# A nanobody against a DUF2507 protein, one variant at a time

The surface this nanobody covers on its target, a DUF2507 domain-containing protein from Bacillales, consists of several strands and a short helical stretch. It mixes charged side chains with threonines and nonpolar groups. Structures and outcomes alike come from computer predictions, with nothing measured in a lab.

Target sequence: MSTTNTQNFPLFGYELIRDHVLSSVLGKNEEDILYWCGKELARKFPLYSMEEAVSFFQEAGWGELSIEKQSKDETFYTLTGDPEAMQFDKRCFRLESGFLAAQQEKISGFLTECYDEKKAKRGLVRFHVKWDLKDKL

Starting nanobody, which is the first working design: QVQLVESGGGLVQPRGSLRLSCAASGFTDDIWAWSWYRQAPGKEREMVSTILVNTPYTNYSDSVKGRFTISRDNAKNTVYLHMNSLKPEDTAVYYCNAELNYDDPWGQGTQVTVSS

Folding the sequences together gives this model.
């Protein structure tokens, strides 16, 4: 549930920063640095449950996140949205991956990683969040 | 080891309708998405529609929006494509695809021919 009055922002302005400026500045390190940045965002904007990630993604303009499948040591999410807003072919989704990994790790108490797989032709990204039940924090 | 079998193709008049089916057999527990693709002679295989198994998400190419409807029956491990208002440009071999965590098998295809 959104807690803010959101004005329409230029989509192109977001794309300039997210898909062009960041890519140019970070270069070959983009994936690793964005993954770390996603974890930093999770520290700054902690969630109490992973269900809250749905609202966070919508508020952040990251798209429509759905919890696809949960088990005791992994969760799959799908991310969808308007293809022009989401830029599935170009965008590095390691930012979102790091955010999900860090939120899950904090909530579950186990060492957690997140992998993303772009399915651009299907109009989605799939996130695989996996934690290790042997690695309690 | 998932095997996909399409059925329901055939010859149909313009503005006609067809219903394609695709049934999965084998170890189907990990199927999380279904898609229909098509390939017309001399063209690349293109996505027609996608449906997710565990959420209500569907997606359609612009060329079929409003005319085709994808649906699924999870209990039967089956996906359907309801094709209405068919046009000659819909003539193609239609392929079923399933996504699993570590495999994405394809069916052999079923021919749809729309003739005037």
């Amino acid at each position: 549930m959104s807690t803010t009055n959101t004005q329409n922002f230029p989509l192109f302005g977001y794309e300039l920063i997210r898909d062009h400026v960041l890519s140019s500045v970070l270069g070959k390190n983009e994936e690793d640095i964005l993954y770390w940045c996603g974890k930093e965002l999770a520290r700054k904007f902690p969630l109490y449950s992973m269900e809250e990630a749905v609202s966070f993604f919508q508020e952040a303009g990251w798209g429509e996140l759905s919890i696809e499948k949960q088990s005791k040591d992994e969760t799959f999410y799908t991310l969808t949205g308007d293809p022009e807003a989401m830029q599935f072919d170009k965008r590095c989704f390691r930012l979102e991956s790091g955010f999900l990994a860090a939120q899950q790790e904090k909530i579950s108490g186990f060492l957690t990683e997140c992998y993303d797989e772009k399915k651009a032709k299907r109009g989605l990204v799939r996130f695989h969040v996996k934690w290790d039940l042997k690695d309690k924090l | 080891q998932v095997q996909l079998v399409e059925s329901g193709g055939g010859l149909v008049q313009p503005r006609g309708s067809l219903r394609l089916s695709c049934a999965a057999s084998g170890f189907t527990d990990d199927i999380w998405a279904w898609s229909w693709y098509r390939q017309a002679p001399g063209k690349e295989r293109e996505m027609v529609s996608t449906i997710l198994v565990n959420t209500p998400y569907t997606n359609y190419s612009d060329s079929v929006k409003g005319r085709f409807t994808i649906s699924r029956d999870n209990a039967k491990n089956t996906v359907y494509l309801h094709m209405n208002s068919l046009k000659p440009e819909d003539t193609a071999v239609y392929y079923c695809n399933a996504e699993l965590n570590y495999d994405d098998p394809w069916g052999q295809g079923t021919q749809v021919t729309v003739s005037s």

Numbering runs sequentially along each chain, with no antibody scheme. All substitutions are in the binder.

Variant 1. The substitutions p.Thr50Glu and p.Thr55Lys arrive together in CDR2. Thr50 rests against target Arg122, while Thr55 only grazes target Ser66. The predicted verdict is a greatly impaired binder. No reliable bound arrangement emerges, and neither substitution can be blamed individually.

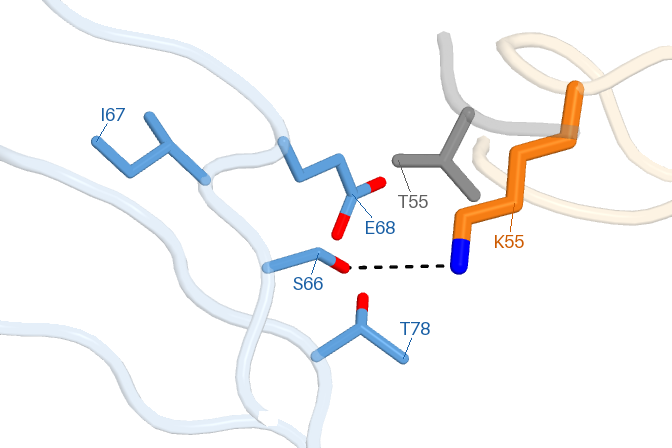
The p.Thr55Lys site with target Ser66, Ile67, Glu68 and Thr78; close-ups show the old side chain in gray, the new in orange and target residues in blue. In every panel, a dashed line is a polar contact in that particular model; a bond that most other predictions lack is treated as absent in the text.

Variant 2. In CDR2, p.Tyr57Trp replaces a ring that lies on target Thr80 and hydrogen-bonds to the backbone of Arg122 and Gly123. The model predicts greatly improved binding. Tryptophan covers target Thr80, Gly123 and Leu124, and its broader ring probably outweighs losing those hydrogen bonds and binder Asp30's salt bridge to target Lys69. This becomes the working design.

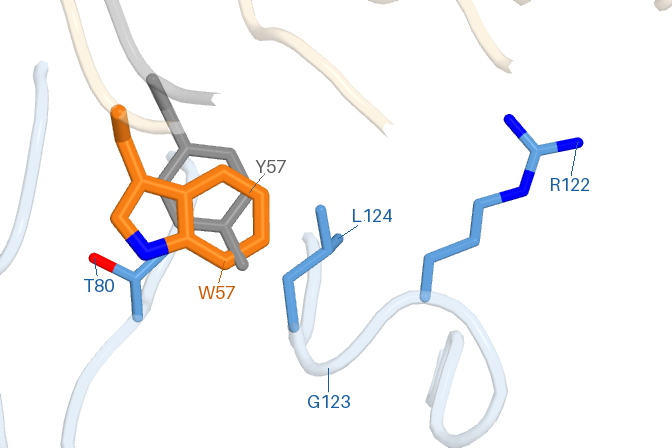
The p.Tyr57Trp substitution with target Thr80, Arg122, Gly123 and Leu124.

Variant 3. The substitution p.Glu99Asp shortens a CDR3 residue that forms salt bridges with target Lys119 and Arg122. The binder likely ranks below the working design. Aspartate pairs only with Arg122, suggesting that reach matters alongside charge, even though binder Asp30 regains its salt bridge. Glu99 stays.

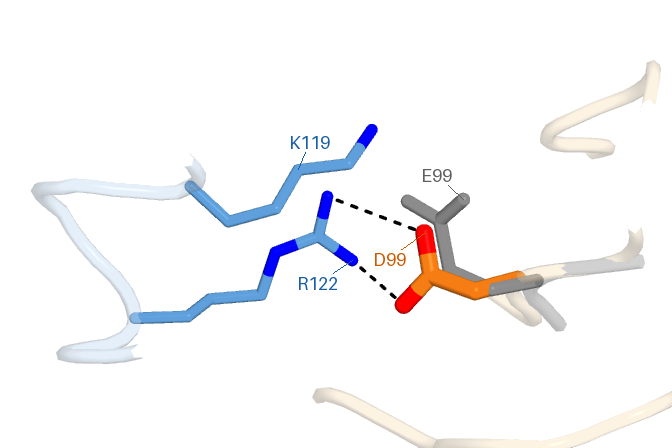
The p.Glu99Asp substitution with target Lys119 and Arg122.

Variant 4. In CDR1, p.Ser35His replaces a small residue hydrogen-bonded to target Arg122. Bearing it, the binder is expected to bind far less strongly. The complex cannot be modelled with confidence, perhaps because the ring crowds the arginine. Ser35 stays.

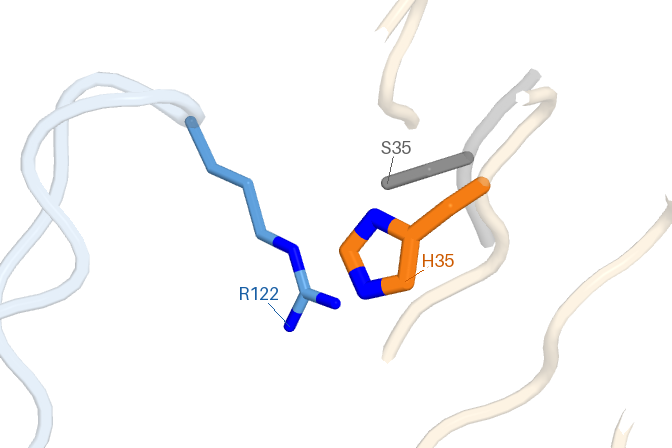
The p.Ser35His substitution with target Arg122.

Variant 5. Next, p.Asp29Glu lengthens a CDR1 residue that just brushes target Lys69. Predicted affinity is about the same. Glutamate finds no lasting partner, so this position seems peripheral. The working design is unchanged.

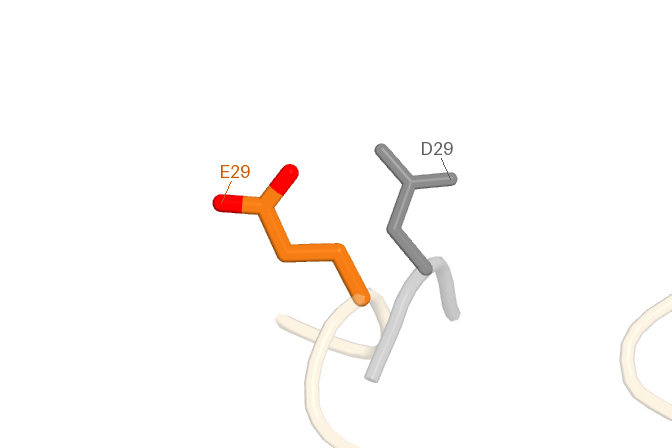
The p.Asp29Glu substitution, with no target residue close enough to draw.

Variant 6. The substitution p.Thr55Ile revisits the threonine that grazes target Ser66. Computed affinity increases over the working design. Isoleucine settles against target Ser66 and Glu68, while binder Asn54 gains contact with Glu68 and binder Glu99 with Lys119. A larger nonpolar group probably covers this strand better, and it is carried forward.

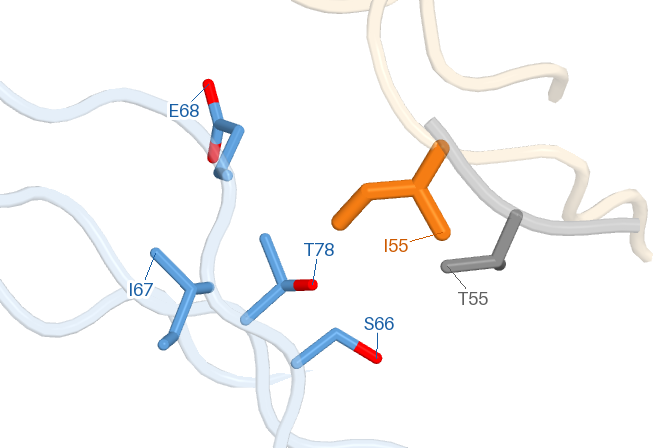
The p.Thr55Ile substitution with target Ser66, Ile67, Glu68 and Thr78.

Variant 7. In CDR3, p.Asp104Ser removes a charge that has no consistent target partner. The predicted verdict is an improved binder. Serine only skims target Arg122, and binder framework residue Met47 now leans on that arginine, while the contacts just gained by Asn54 and Glu99 lapse. These shifts do not clearly explain the gain. Ser104 is kept.

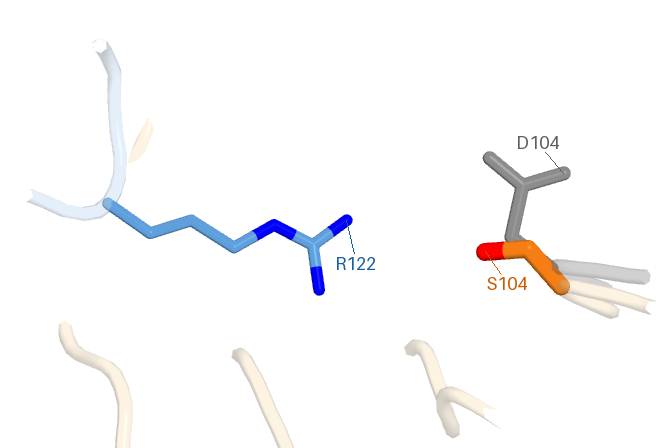
The p.Asp104Ser substitution with target Arg122.

Variant 8. The substitution p.Thr50Met lengthens the CDR2 residue resting against target Arg122. The model predicts greatly impaired binding. Methionine touches target Arg122 and Leu124, and binder Tyr37 meets Arg122, while binder Met47 loses a contact with target Lys121. Extra bulk may disturb the arginine's seat, which would also fit the earlier glutamate variant. Thr50 stays.

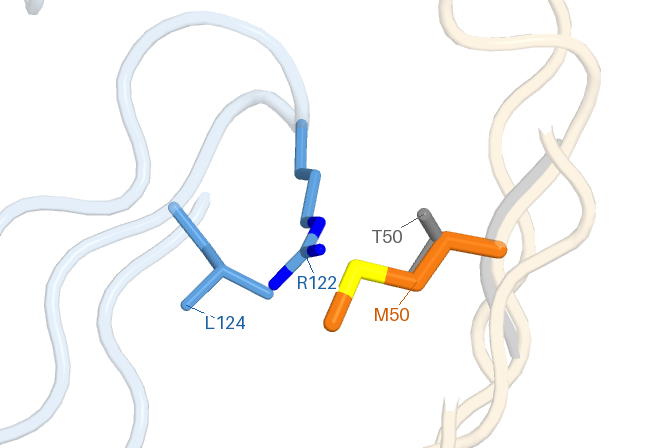
The p.Thr50Met substitution with target Arg122 and Leu124.

Variant 9. With p.Asn54Val, a CDR2 residue in glancing contact with target Glu68 turns nonpolar. The binder likely ranks below the working design. Valine lies against Glu68, but binder Trp32 and Ile55 both lose their hold on it, so the new contact appears to displace more useful ones. Asn54 stays.

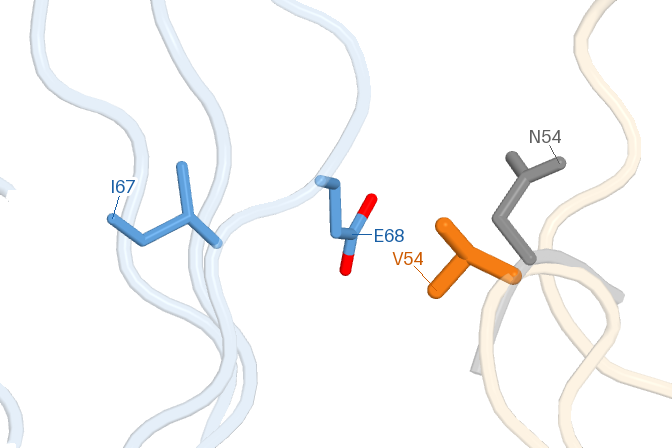
The p.Asn54Val substitution with target Ile67 and Glu68.

Variant 10. The substitution p.Ile55Leu reshapes the side chain lying on target Ser66 and Glu68. The binder is expected to bind with roughly unchanged strength. Leucine keeps those partners, suggesting that nonpolar bulk matters more here than branching. Ile55 stays.

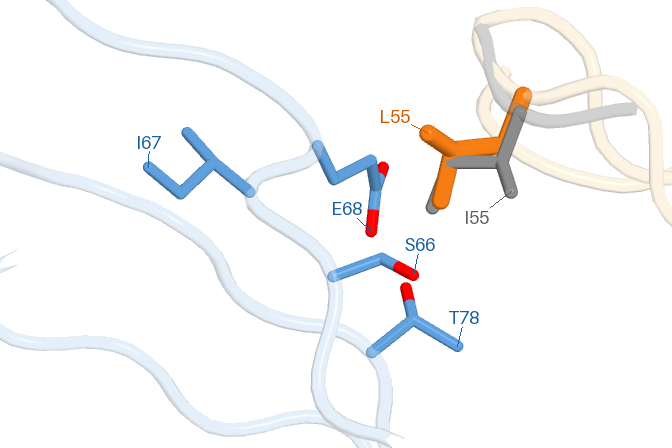
The p.Ile55Leu substitution with target Ser66, Ile67, Glu68 and Thr78.

Variant 11. The pair p.Asp29Ser and p.Ala33Leu changes CDR1 residues that currently lack any persistent target contact. Predicted affinity improves. Ser29 brushes target Lys69, and Leu33 nestles against target Arg122 and Leu124. Binder Ile55 also reaches target Thr78, while binder Glu99 presses on target Lys119 and nears the like-charged Glu117. Leucine filling spare room is plausible, but neither substitution is tested alone. Both are carried forward.

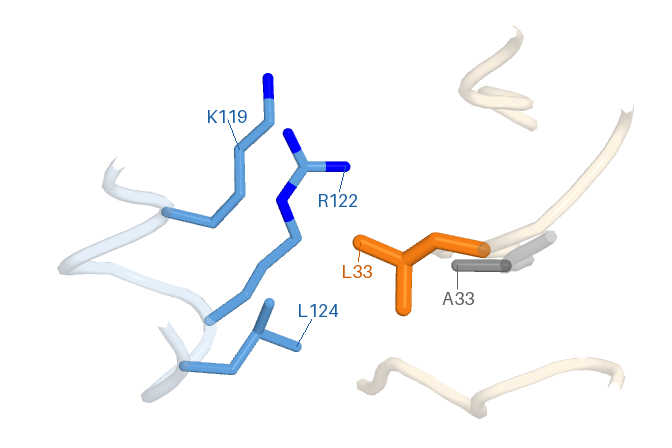
The p.Ala33Leu substitution with target Lys119, Arg122 and Leu124.

Variant 12. Here p.Leu33Gln accompanies p.Tyr102Arg in CDR3. Leu33 contacts target Arg122 and Leu124, and Tyr102 lightly touches target His128. Computed affinity falls relative to the working design. Gln33 and binder Tyr37 hydrogen-bond to Arg122, but Gln33 misses Leu124 and Arg102 finds no stable partner. Lost nonpolar contact or added positive charge could be responsible. Neither substitution is kept.

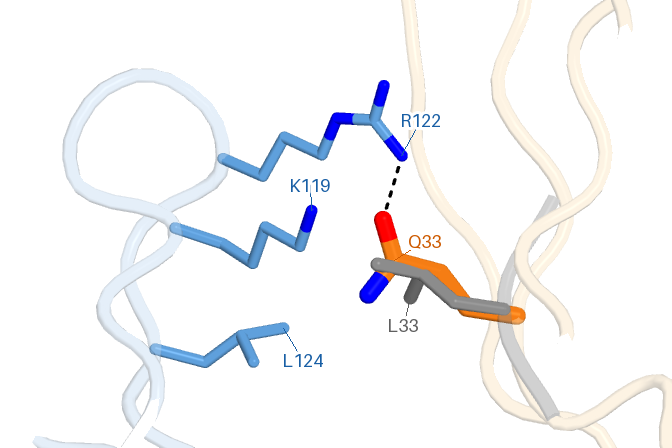
The p.Leu33Gln substitution with target Lys119, Arg122 and Leu124.

Variant 13. In CDR3, p.Asn101Asp charges a residue that sits against target Phe76 and hydrogen-bonds to Arg126. The predicted verdict is a roughly equivalent binder. Aspartate forms a salt bridge with Arg126 but gives up Phe76, apparently an even trade. Asn101 stays.

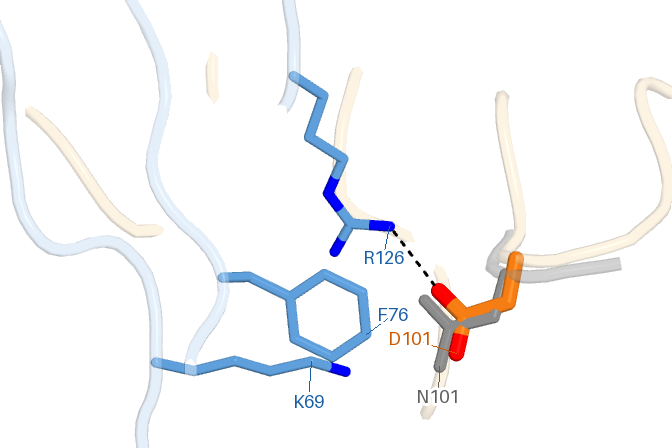
The p.Asn101Asp substitution with target Lys69, Phe76 and Arg126.

Variant 14. The substitution p.Trp57Thr shrinks the side chain covering target Thr80, Gly123 and Leu124. The model predicts impaired binding. Threonine scarcely reaches Thr80. Binder Asn54 gains target Glu68, but binder Trp32 and Ile55 lose it, and Ile55 also leaves target Ser66. The large ring may steady its neighbours, and it stays.

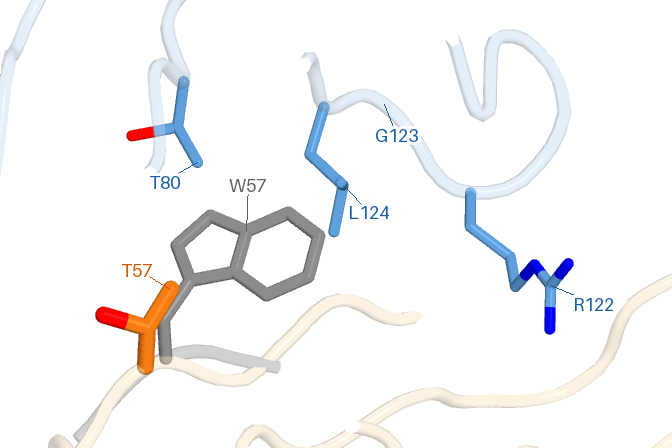
The p.Trp57Thr substitution with target Thr80, Arg122, Gly123 and Leu124.

Variant 15. With p.Trp57Gly, the side chain over that same patch disappears entirely. The binder likely ranks below the working design. Glycine makes no sustained contact, and binder Ile55 slips off target Ser66 and Thr78. A new hydrogen bond from binder Asn54 to target Glu68 seems unable to replace the lost coverage. Trp57 stays.

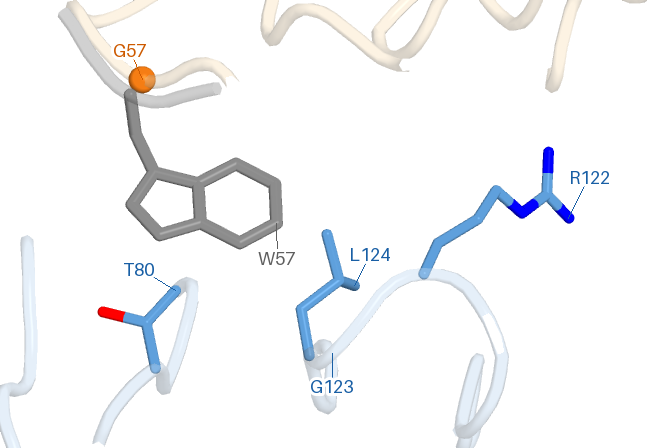
The p.Trp57Gly substitution with target Thr80, Arg122, Gly123 and Leu124.

Variant 16. The substitution p.Ser35Lys replaces the serine hydrogen-bonded to target Arg122 with a long, positive residue. The binder is expected to bind far less strongly. As with histidine, no dependable complex emerges. Crowding could explain both results, with charge repulsion possibly adding to this one. Ser35 stays.

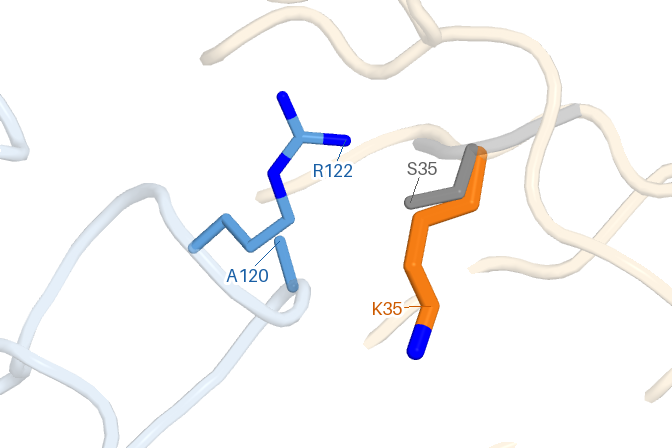
The p.Ser35Lys substitution with target Ala120 and Arg122.

Variant 17. Here p.Glu99Phe replaces the acid that pairs with target Lys119 and Arg122 and sits near Glu117. Predicted affinity worsens. Phenylalanine still touches Lys119 and Arg122, and binder Tyr37 hydrogen-bonds to the arginine, but the salt bridges are gone. Together with the aspartate result, this suggests that both charge and length matter. Glu99 stays.

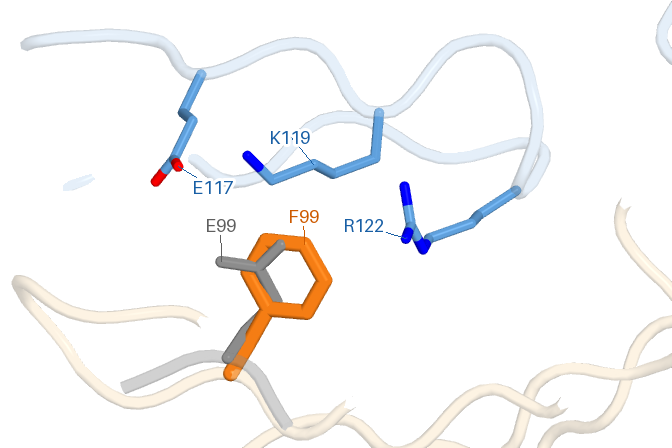
The p.Glu99Phe substitution with target Glu117, Lys119 and Arg122.

The best design overall is variant 11, carrying p.Asp29Ser, p.Ala33Leu, p.Thr55Ile, p.Trp57 from the p.Tyr57Trp substitution, and p.Asp104Ser. It is predicted to bind far better than the starting nanobody, with a confidently modelled interface.

Final sequence: QVQLVESGGGLVQPRGSLRLSCAASGFTSDIWLWSWYRQAPGKEREMVSTILVNIPWTNYSDSVKGRFTISRDNAKNTVYLHMNSLKPEDTAVYYCNAELNYDSPWGQGTQVTVSS

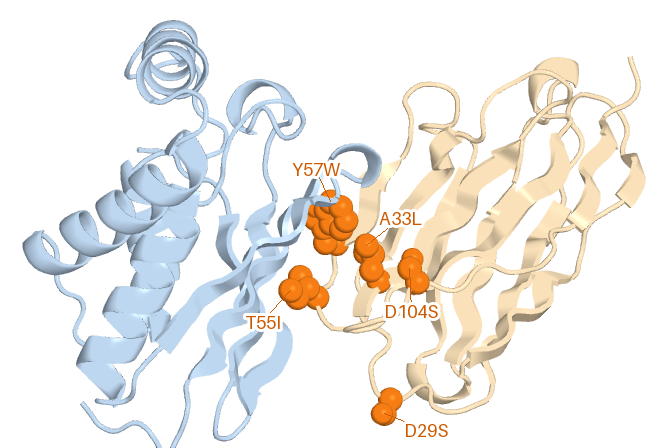
The final complex, with the target pale blue, the binder pale orange and side chains that differ from the start as orange spheres.

The predictions favor a binder built around target Arg122. Binder Ser35 and Asn97 hydrogen-bond to it, Asn59 holds its backbone, and Leu33, Met47 and Thr50 enclose it. Small residues suit positions 35 and 50, while position 99 favors glutamate, long enough to pair with target Lys119 as well.

Around that core, the predictions favor broad nonpolar coverage: tryptophan at 57 over target Thr80, Gly123 and Leu124, and isoleucine or leucine at 55 along Ser66 and Glu68. Binder Trp32, spanning target Glu68, Lys119, Leu124 and Arg126, also carries the modelled interface, though it is never varied. Position 101 accepts asparagine or aspartate facing target Arg126. Serine is favored over aspartate at 104, and leucine at 33 has support only from paired substitutions.

The changes these predictions advise against are adding bulk at 35 or 50, shrinking 57, shortening or neutralizing 99, and placing valine at 54, where a new contact comes at its neighbours' expense.